Designing a Binder for a Pectinesterase Inhibitor Domain, Round by Round

The target is a pectinesterase inhibitor domain-containing protein from Medicago truncatula. Proteins of this family are known for restraining the enzymes that trim pectin in plant cell walls. The binder is a minibinder of 86 residues. Every structure and every outcome below is computed; nothing here has been measured in a laboratory.

Target sequence: MMFISHAISPTPSPSPSPSPSPSPSPSPKLYQNVCKEPGQKDFEQRCLKLIESYPQITLIEDYLTFCRSFLKIVAIDKAIKSQQVVREITEKYPSSDPIRECFDDYSTVVVEVKGALAEDPELIGLAVKYAGDAVDMCERSLANEKIVNISSIATLNHEMELYTDIVVIAGVRMGSLFDGIVVEGYCGNGSFEEYKLVS
Starting binder sequence: MEEEEPPFVIRVRFGGFEFELEIPSDDPAVRNPKVRRKAVKDFVEAIAKPLEESGFPPEEIEKQLRRLEAVLLRLLRQFIKAAAKR

The two are predicted to dock like this:
């Protein structure tokens, strides 16, 4: 495979012993585990604050039900309202190509989060990641806006990113992955992160 | 030869195999989520065949790869954003 630039070796995965469980304290709720996703600054507090404002979601203990409920109750509504706010801003600045592009991006966000409700379980996380990509495209377009104060769209993007991240995190946890999936990544500074999907 | 910025590298250990995705720092996938999406999709499709030949059920492989695709896109975005803020 041409873009895989490293030798593929069918060597056995290491099988380290799991660390012993600490104390017999109550297990965290499912949403608390979602919000503890490593590698995201401030994500946990924003995630907890958001989900705890929806008590019915805090009680869900199944990832599929969690994703579908969060989409239905929270994320689709936020996407539609955010698209509407962006549309109103396009009307205030009709000659701004970057703002019009953000409206188109938010139309994609709405389509993807609505469509995720109908997806097979294994595709929910990916569909919502595509919604997050559309938010990123809006952010990319806004970098070209020089005149208009775009802080309200930047706020919507920051909030929408939280919502899509929650569903992606939970969506990828819905099934068992093959044992020992380890994803490591770095750029330029030698940093090294391991990521294990929790079943 | 000038020294270029190092690439973004993700290494995946999966099904007894080890795979590596490399994205040069000047690749369009760094700034364009749609190009990034294609690069990750191509990578995930490339590793499917060795896993099928190892005897894993094809429908289970597909489910795993769709989840992996979402994970890779999310992590790669995080690495790119972290690098841009330095």
């Amino acid at each position: 495979m041409m873009f895989i630039s490293h030798a593929i070796s069918p060597t056995p995965s290491p099988s380290p012993s799991p660390s012993p469980s600490p104390s017999p304290s109550p297990s965290p709720k499912l949403y608390q585990n979602v919000c503890k996703e490593p590698g995201q600054k401030d994500f946990e507090q924003r995630c907890l604050k958001l989900i705890e404002s929806y008590p019915q979601i805090t009680l869900i203990e199944d990832y599929l039900t969690f994703c579908r409920s969060f989409l239905k109750i929270v994320a689709i509504d936020k996407a539609i309202k955010s698209q509407q706010v962006v549309r109103e801003i396009t009307e205030k600045y009709p000659s701004s190509d970057p703002i019009r592009e953000c409206f188109d991006d938010y139309s994609t966000v709405v389509v993807e989060v609505k469509g995720a409700l109908a997806e097979d379980p294994e595709l929910i996380g990916l569909a919502v990641k595509y919604a997050g990509d559309a938010v990123d495209m809006c952010e990319r377009s806004l970098a070209n806006e020089k005149i208009v104060n775009i802080s309200s769209i930047a706020t919507l993007n920051h909030e929408m990113e939280l919502y899509t991240d929650i569903v992606v995190i939970a969506g990828v946890r819905m099934g068992s992955l093959f044992d020992g999936i380890v994803v490591e990544g770095y750029c330029g500074n030698g940093s090294f992160e391991e990521y294990k999907l929790v079943s | 030869m000038e020294e270029e910025e190092p690439p973004f590298v993700i290494r995946v250990r999966f099904g007894g195999f080890e795979f590596e995705l490399e994205i040069p720092s000047d690749d369009p996938a760094v700034r364009n989520p749609k190009v990034r999406r294609k690069a990750v999709k191509d990578f995930v499709e490339a590793i499917a065949k060795p896993l099928e030949e190892s005897g894993f059920p094809p429908e289970e492989i597909e489910k795993q790869l769709r989840r992996l695709e979402a994970v890779l896109l999310r992590l790669l975005r995080q690495f790119i954003k972290a690098a841009a803020k330095r």

The site on the target combines three surfaces. Helices offer oily L126, aromatic Y130 and a charged set that includes E122, K129, D133, D136 and R140. A strand runs from I181 to C187, and a loop next to it carries L177 and F178. In the starting model, the binder's strand 1 pairs with the target strand through backbone hydrogen bonds, the start of its helix 1 sits by Y130 and D133, and its long helix 2 touches the loop, the strand and the helices. Each round below changes one binder residue in the working design, the best version so far.

1. Would you classify Q64Y, on the binder's helix 2, as affinity-enhancing, affinity-reducing or neutral toward the target? It is predicted to be strongly affinity-reducing, so Q64 stays. The glutamine side chain hydrogen-bonds to the backbone of S176 and rests against L177 and F178. Tyrosine keeps both of those neighbors and adds I181, but the hydrogen bond goes. Extra aromatic surface apparently doesn't repay the lost polar contact.

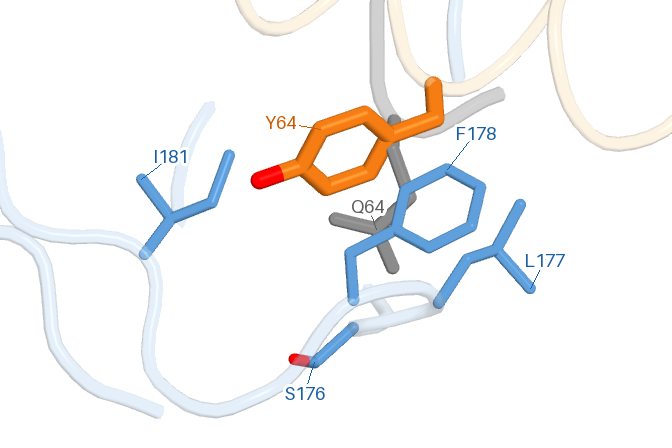
Close-up of Q64Y near target residues S176, L177, F178 and I181, with the old side chain in gray, the new one in orange and the target in blue. Each close-up shows one of several predicted models, with close polar atoms joined by dashes; the text counts only contacts that most of the models share.

2. Which better describes N32L, in the loop just before helix 1: a stronger binder than the working design, or a weaker one? The model predicts a weaker one, and N32 is kept. The asparagine makes only slight contact with the target's M137 and R140, and the leucine grazes R140 alone. Elsewhere, L51 gains I181, but the binder's R36 and R77 now sit close to the target's K129. That crowding of positive charges may be part of the cost.

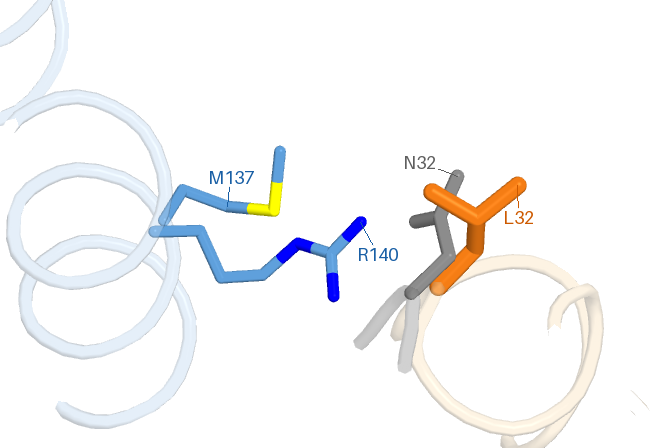
Close-up of N32L near target residues M137 and R140.

3. Stronger or weaker: which word fits the predicted binding of R37Q, on helix 1? Stronger, and the working design now carries Q37. The arginine packs on Y130 and forms a salt bridge with D133. The glutamine touches both residues and swaps the salt bridge for a hydrogen bond to D133, while neighboring K34 gains contact with M137. A shorter, uncharged polar side chain seems to suit this spot, though the contacts don't show why giving up a salt bridge should help.

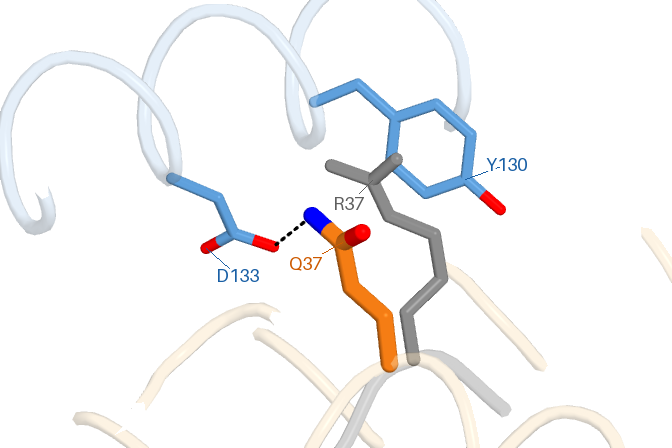
Close-up of R37Q near target residues Y130 and D133.

4. Is L73E, in the middle of helix 2, affinity-enhancing, affinity-reducing or neutral? The prediction is affinity-reducing, by a wide margin, and L73 remains. The leucine packs on the target's K129, so a negative charge might look attractive here. Yet the model finds no placement of the variant that it trusts, which leaves no new contacts to read. A likely reason is that the position needs an oily side chain more than it needs a charge partner for K129.

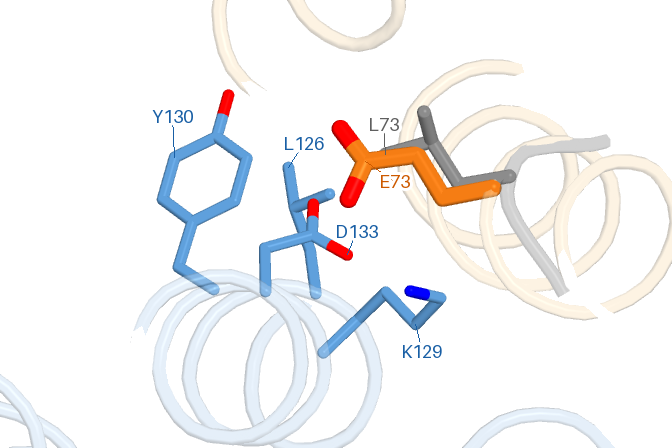
Close-up of L73E, laid onto the earlier design's pose, near target residues L126, K129, Y130 and D133.

5. Does L72A, one position earlier on helix 2, make a stronger binder than the working design, or a weaker one? A much weaker one, by prediction, so L72 is retained. The leucine has only light contact with the target's V183, and with alanine the model again settles on no reliable placement. Alanine is far smaller and gives up oily surface, but so slight a contact doesn't by itself explain so large a drop.

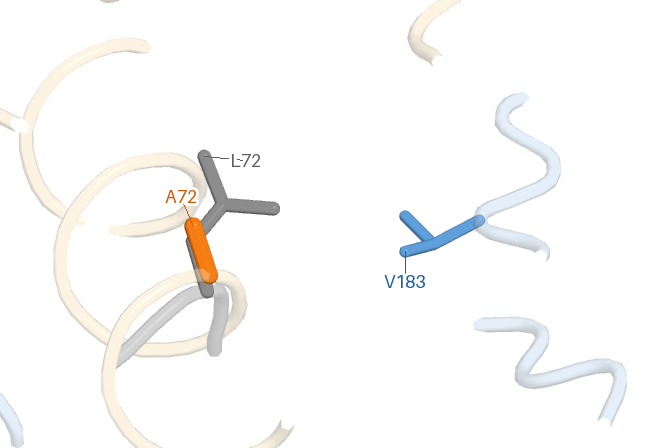
Close-up of L72A, laid onto the earlier design's pose, near target residue V183.

6. Position 37 on helix 1 comes up again, this time as Q37Y: is its predicted binding stronger or weaker? Weaker, by a large margin, and Q37 holds its place. The glutamine touches Y130 and D133 and hydrogen-bonds to D133. For the tyrosine the model offers no dependable arrangement, so its contacts are unknown. The bulk of an aromatic ring may simply be too much here.

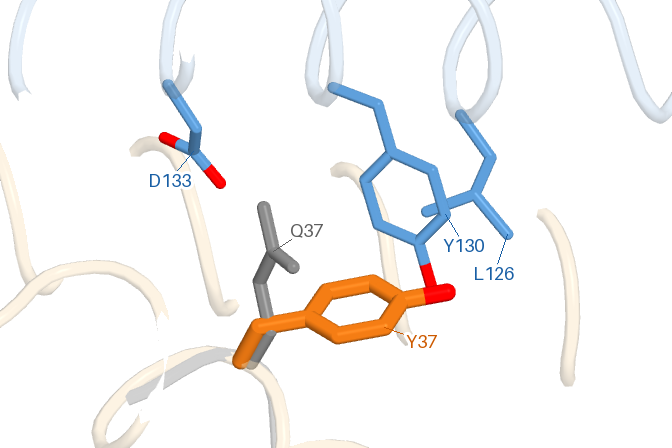
Close-up of Q37Y, laid onto the earlier design's pose, near target residues L126, Y130 and D133.

7. How would you classify E60K, near the start of helix 2: affinity-enhancing, affinity-reducing or neutral? Affinity-reducing, the model predicts, and E60 stays. The glutamate packs on F178, whereas the lysine finds no lasting contact with the target. K63 gains a salt bridge with D120, but the backbone hydrogen bond from R31 to R140 disappears, as does the one from Q64's side chain to the backbone of S176. Those losses plausibly outweigh the new salt bridge.

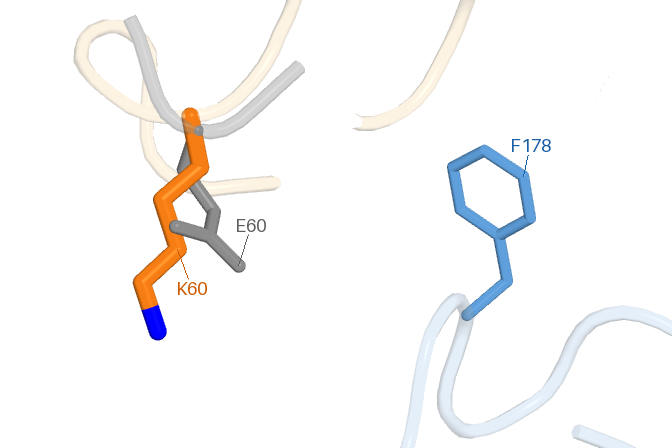
Close-up of E60K near target residue F178.

8. With R67H, on helix 2, is the result a stronger binder than the working design, or a weaker one? It is predicted to be a much weaker one, and R67 is kept. The arginine packs on E122, G175 and L177. The histidine still reaches G175 and L177 and adds V172, but it loses E122, and V71 lets go of L197. Histidine is shorter and mostly uncharged, so it probably makes a poor partner for the acidic E122.

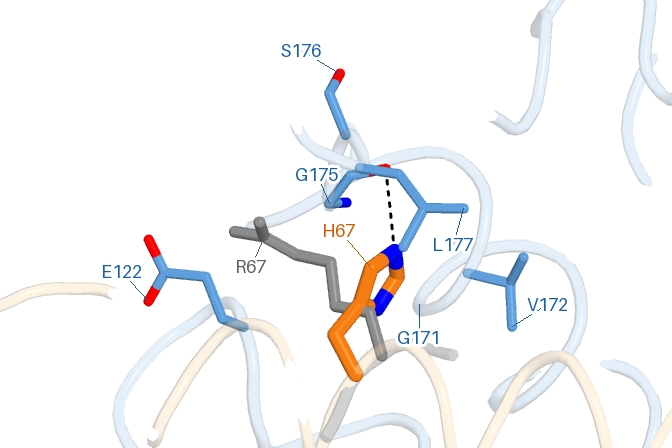
Close-up of R67H near target residues E122, G171, V172, G175, S176 and L177.

9. Which word suits the predicted binding of L75Q, further along helix 2: stronger or weaker? Stronger, and Q75 joins Q37 in the working design. The leucine packs on V183 and Y195, and the glutamine keeps only Y195. Around it, P6 gains C187, L68 gains I181, and R67's side chain now hydrogen-bonds to the backbone of S176. In exchange, R67 loses E122, V71 loses L197 and K81 loses its salt bridge with E161. The benefit may come from this resettling rather than from Q75's own contact.

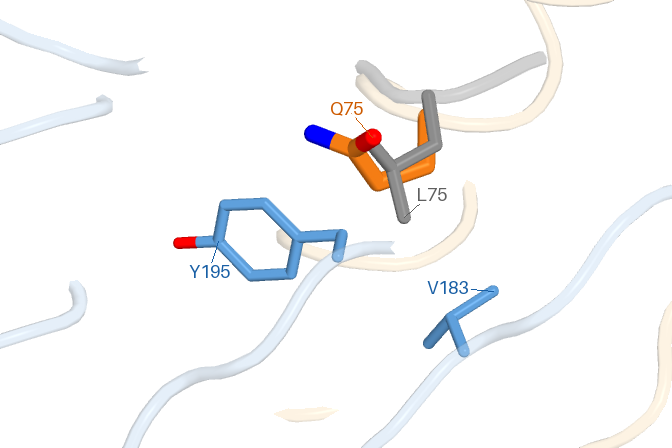
Close-up of L75Q near target residues V183 and Y195.

10. In the updated working design, is R67Q affinity-enhancing, affinity-reducing or neutral? It is predicted to be strongly affinity-reducing, so the arginine remains. R67 now hydrogen-bonds to the backbone of M174 and S176 and packs on G175 and L177. Glutamine keeps the packing but bonds to the backbone of V172 and G175 instead, and the whole binder shifts. K63 gains a salt bridge with E122, while P6 loses C187, F14 loses F178 and L68 loses I181. Hydrogen bonding alone apparently can't replace a long, positively charged side chain.

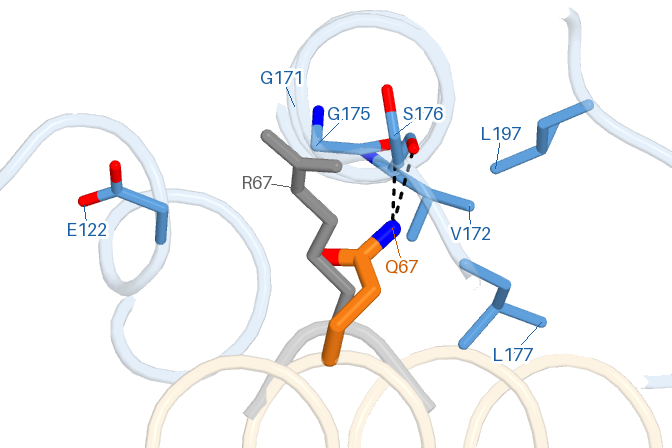
Close-up of R67Q near target residues E122, G171, V172, G175, S176, L177 and L197.

11. Q37Y returns, now alongside Q75: a stronger binder than the working design, or a weaker one? Again a much weaker one, according to the model, and Q37 stays. The glutamine still touches Y130 and D133, with its hydrogen bond to D133, and the tyrosine again yields no placement worth trusting. The change at position 75 hasn't made room for it, which fits the idea that the ring is too bulky.

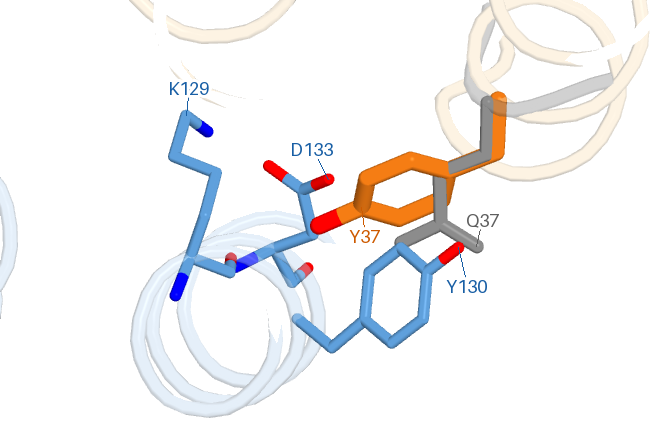
Close-up of Q37Y, laid onto the earlier design's pose, near target residues K129, Y130 and D133.

12. Is the predicted binding of V9T, on strand 1, stronger or weaker? Neither; it comes out about equal, and the working design keeps V9. Both side chains pack on Y186, and both residues hold the backbone hydrogen bond to it. At a distance, R74 trades E37 for V168. Valine and threonine are close in size, which probably explains the small effect.

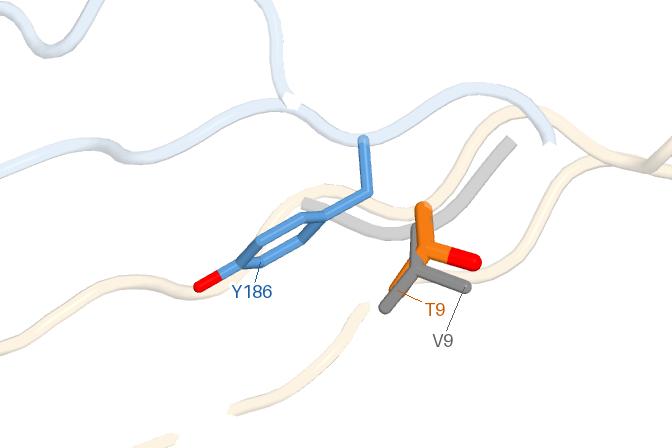
Close-up of V9T near target residue Y186.

13. Would R13T, also on strand 1, count as affinity-enhancing, affinity-reducing or neutral? Affinity-reducing, by prediction, and R13 stays. The arginine packs on V182 and forms a salt bridge with E184, and its backbone bonds to V182. Threonine keeps only that backbone bond. The binder shifts, and R11 picks up a salt bridge with E184, but F14 loses F178 and R67 loses its bonds to the backbone of M174 and S176. Losing a charge opposite E184 is a likely part of the cost.

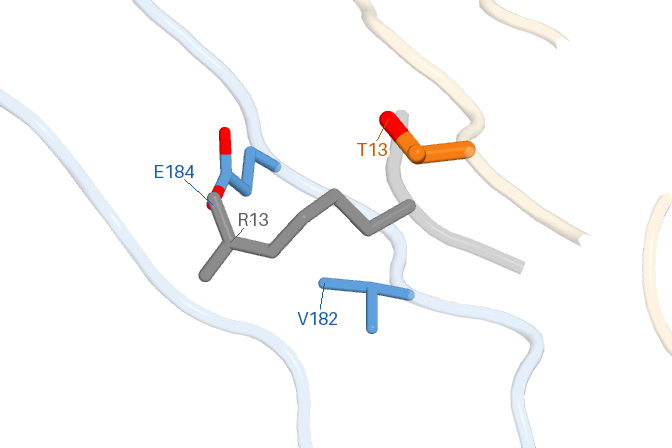
Close-up of R13T near target residues V182 and E184.

14. Does P6Q, in the loop before strand 1, give a stronger binder than the working design, or a weaker one? Neither; the two are predicted to bind about equally, and P6 is retained. The proline packs on C187 and G188, and the glutamine keeps only G188. The lost contact seems to matter little.

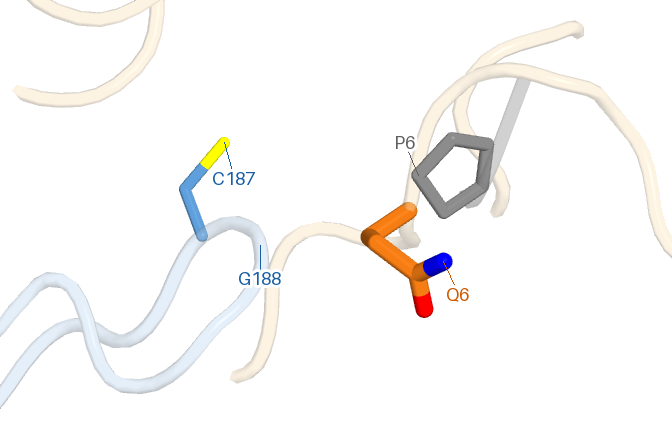
Close-up of P6Q near target residues C187 and G188.

15. For E60W, back near the start of helix 2, is the predicted binding stronger or weaker? Much weaker, and E60 stays. The glutamate packs on F178, so an aromatic partner might seem natural. Instead, the model can't place the variant with any confidence. Tryptophan's size is a plausible obstacle.

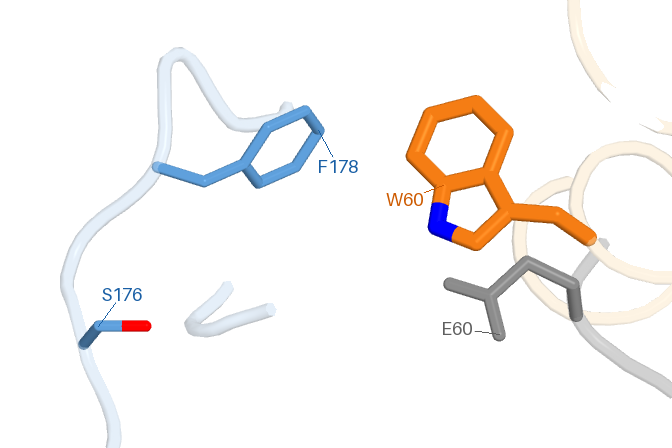
Close-up of E60W near target residues S176 and F178.

16. Is A70G, midway along helix 2, affinity-enhancing, affinity-reducing or neutral? Strongly affinity-reducing, the model predicts, so the alanine is kept. A70 packs on L126, and glycine has no side chain to do the same. With no trustworthy placement for the variant, the contacts can't say whether that small loss accounts for the whole drop.

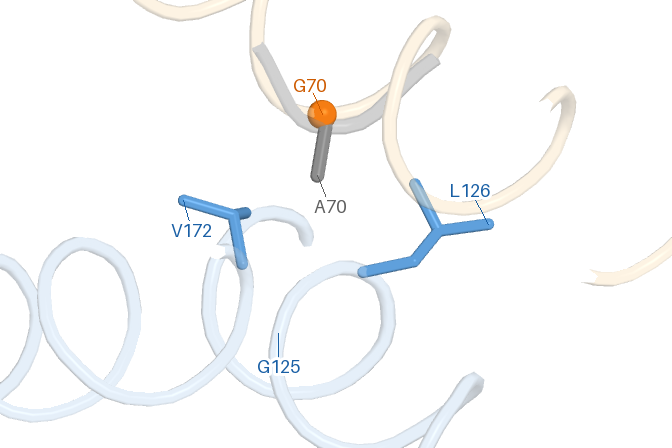
Close-up of A70G, laid onto the earlier design's pose, near target residues G125, L126 and V172.

The overall best is therefore the starting design with R37Q and L75Q, predicted to bind far better than the start.

Final binder sequence: MEEEEPPFVIRVRFGGFEFELEIPSDDPAVRNPKVRQKAVKDFVEAIAKPLEESGFPPEEIEKQLRRLEAVLLRQLRQFIKAAAKR

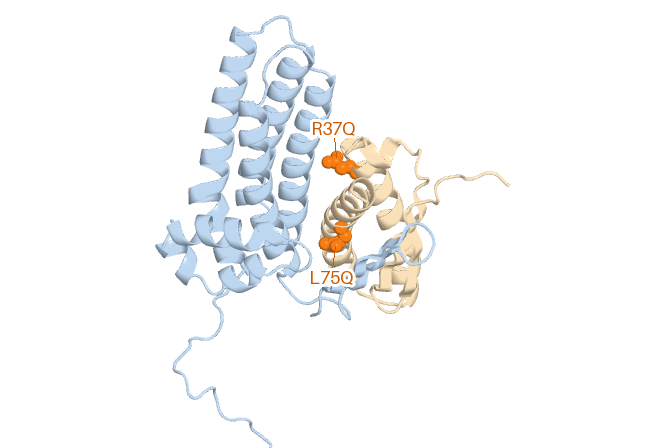
The whole final complex, with the target in pale blue, the binder in pale orange and the side chains that differ from the start as orange spheres.

What does this target want from a binder? Along its strand, the predictions favor a paired binder strand with backbone bonds to V182, E184 and Y186. Position 13 does better with arginine, which can pair with E184, than with threonine, while positions 6 and 9 tolerate the changes tried. Beside Y130 and D133, position 37 favors glutamine over arginine, and tyrosine is best avoided.

Helix 2 is the least forgiving part. Position 64 favors glutamine, which bonds to the backbone of S176, and position 67 favors arginine over histidine or glutamine. Positions 72 and 73 call for leucine over the alanine and glutamate tried there, and position 70 for alanine over glycine. Near F178, glutamate at position 60 is preferred to lysine or tryptophan. Position 75 favors glutamine over leucine, though the reason is less clear.

The broad warning is against adding bulk or charge because a single neighbor seems to invite it: tryptophan near F178 and glutamate near K129 both fare badly in the model.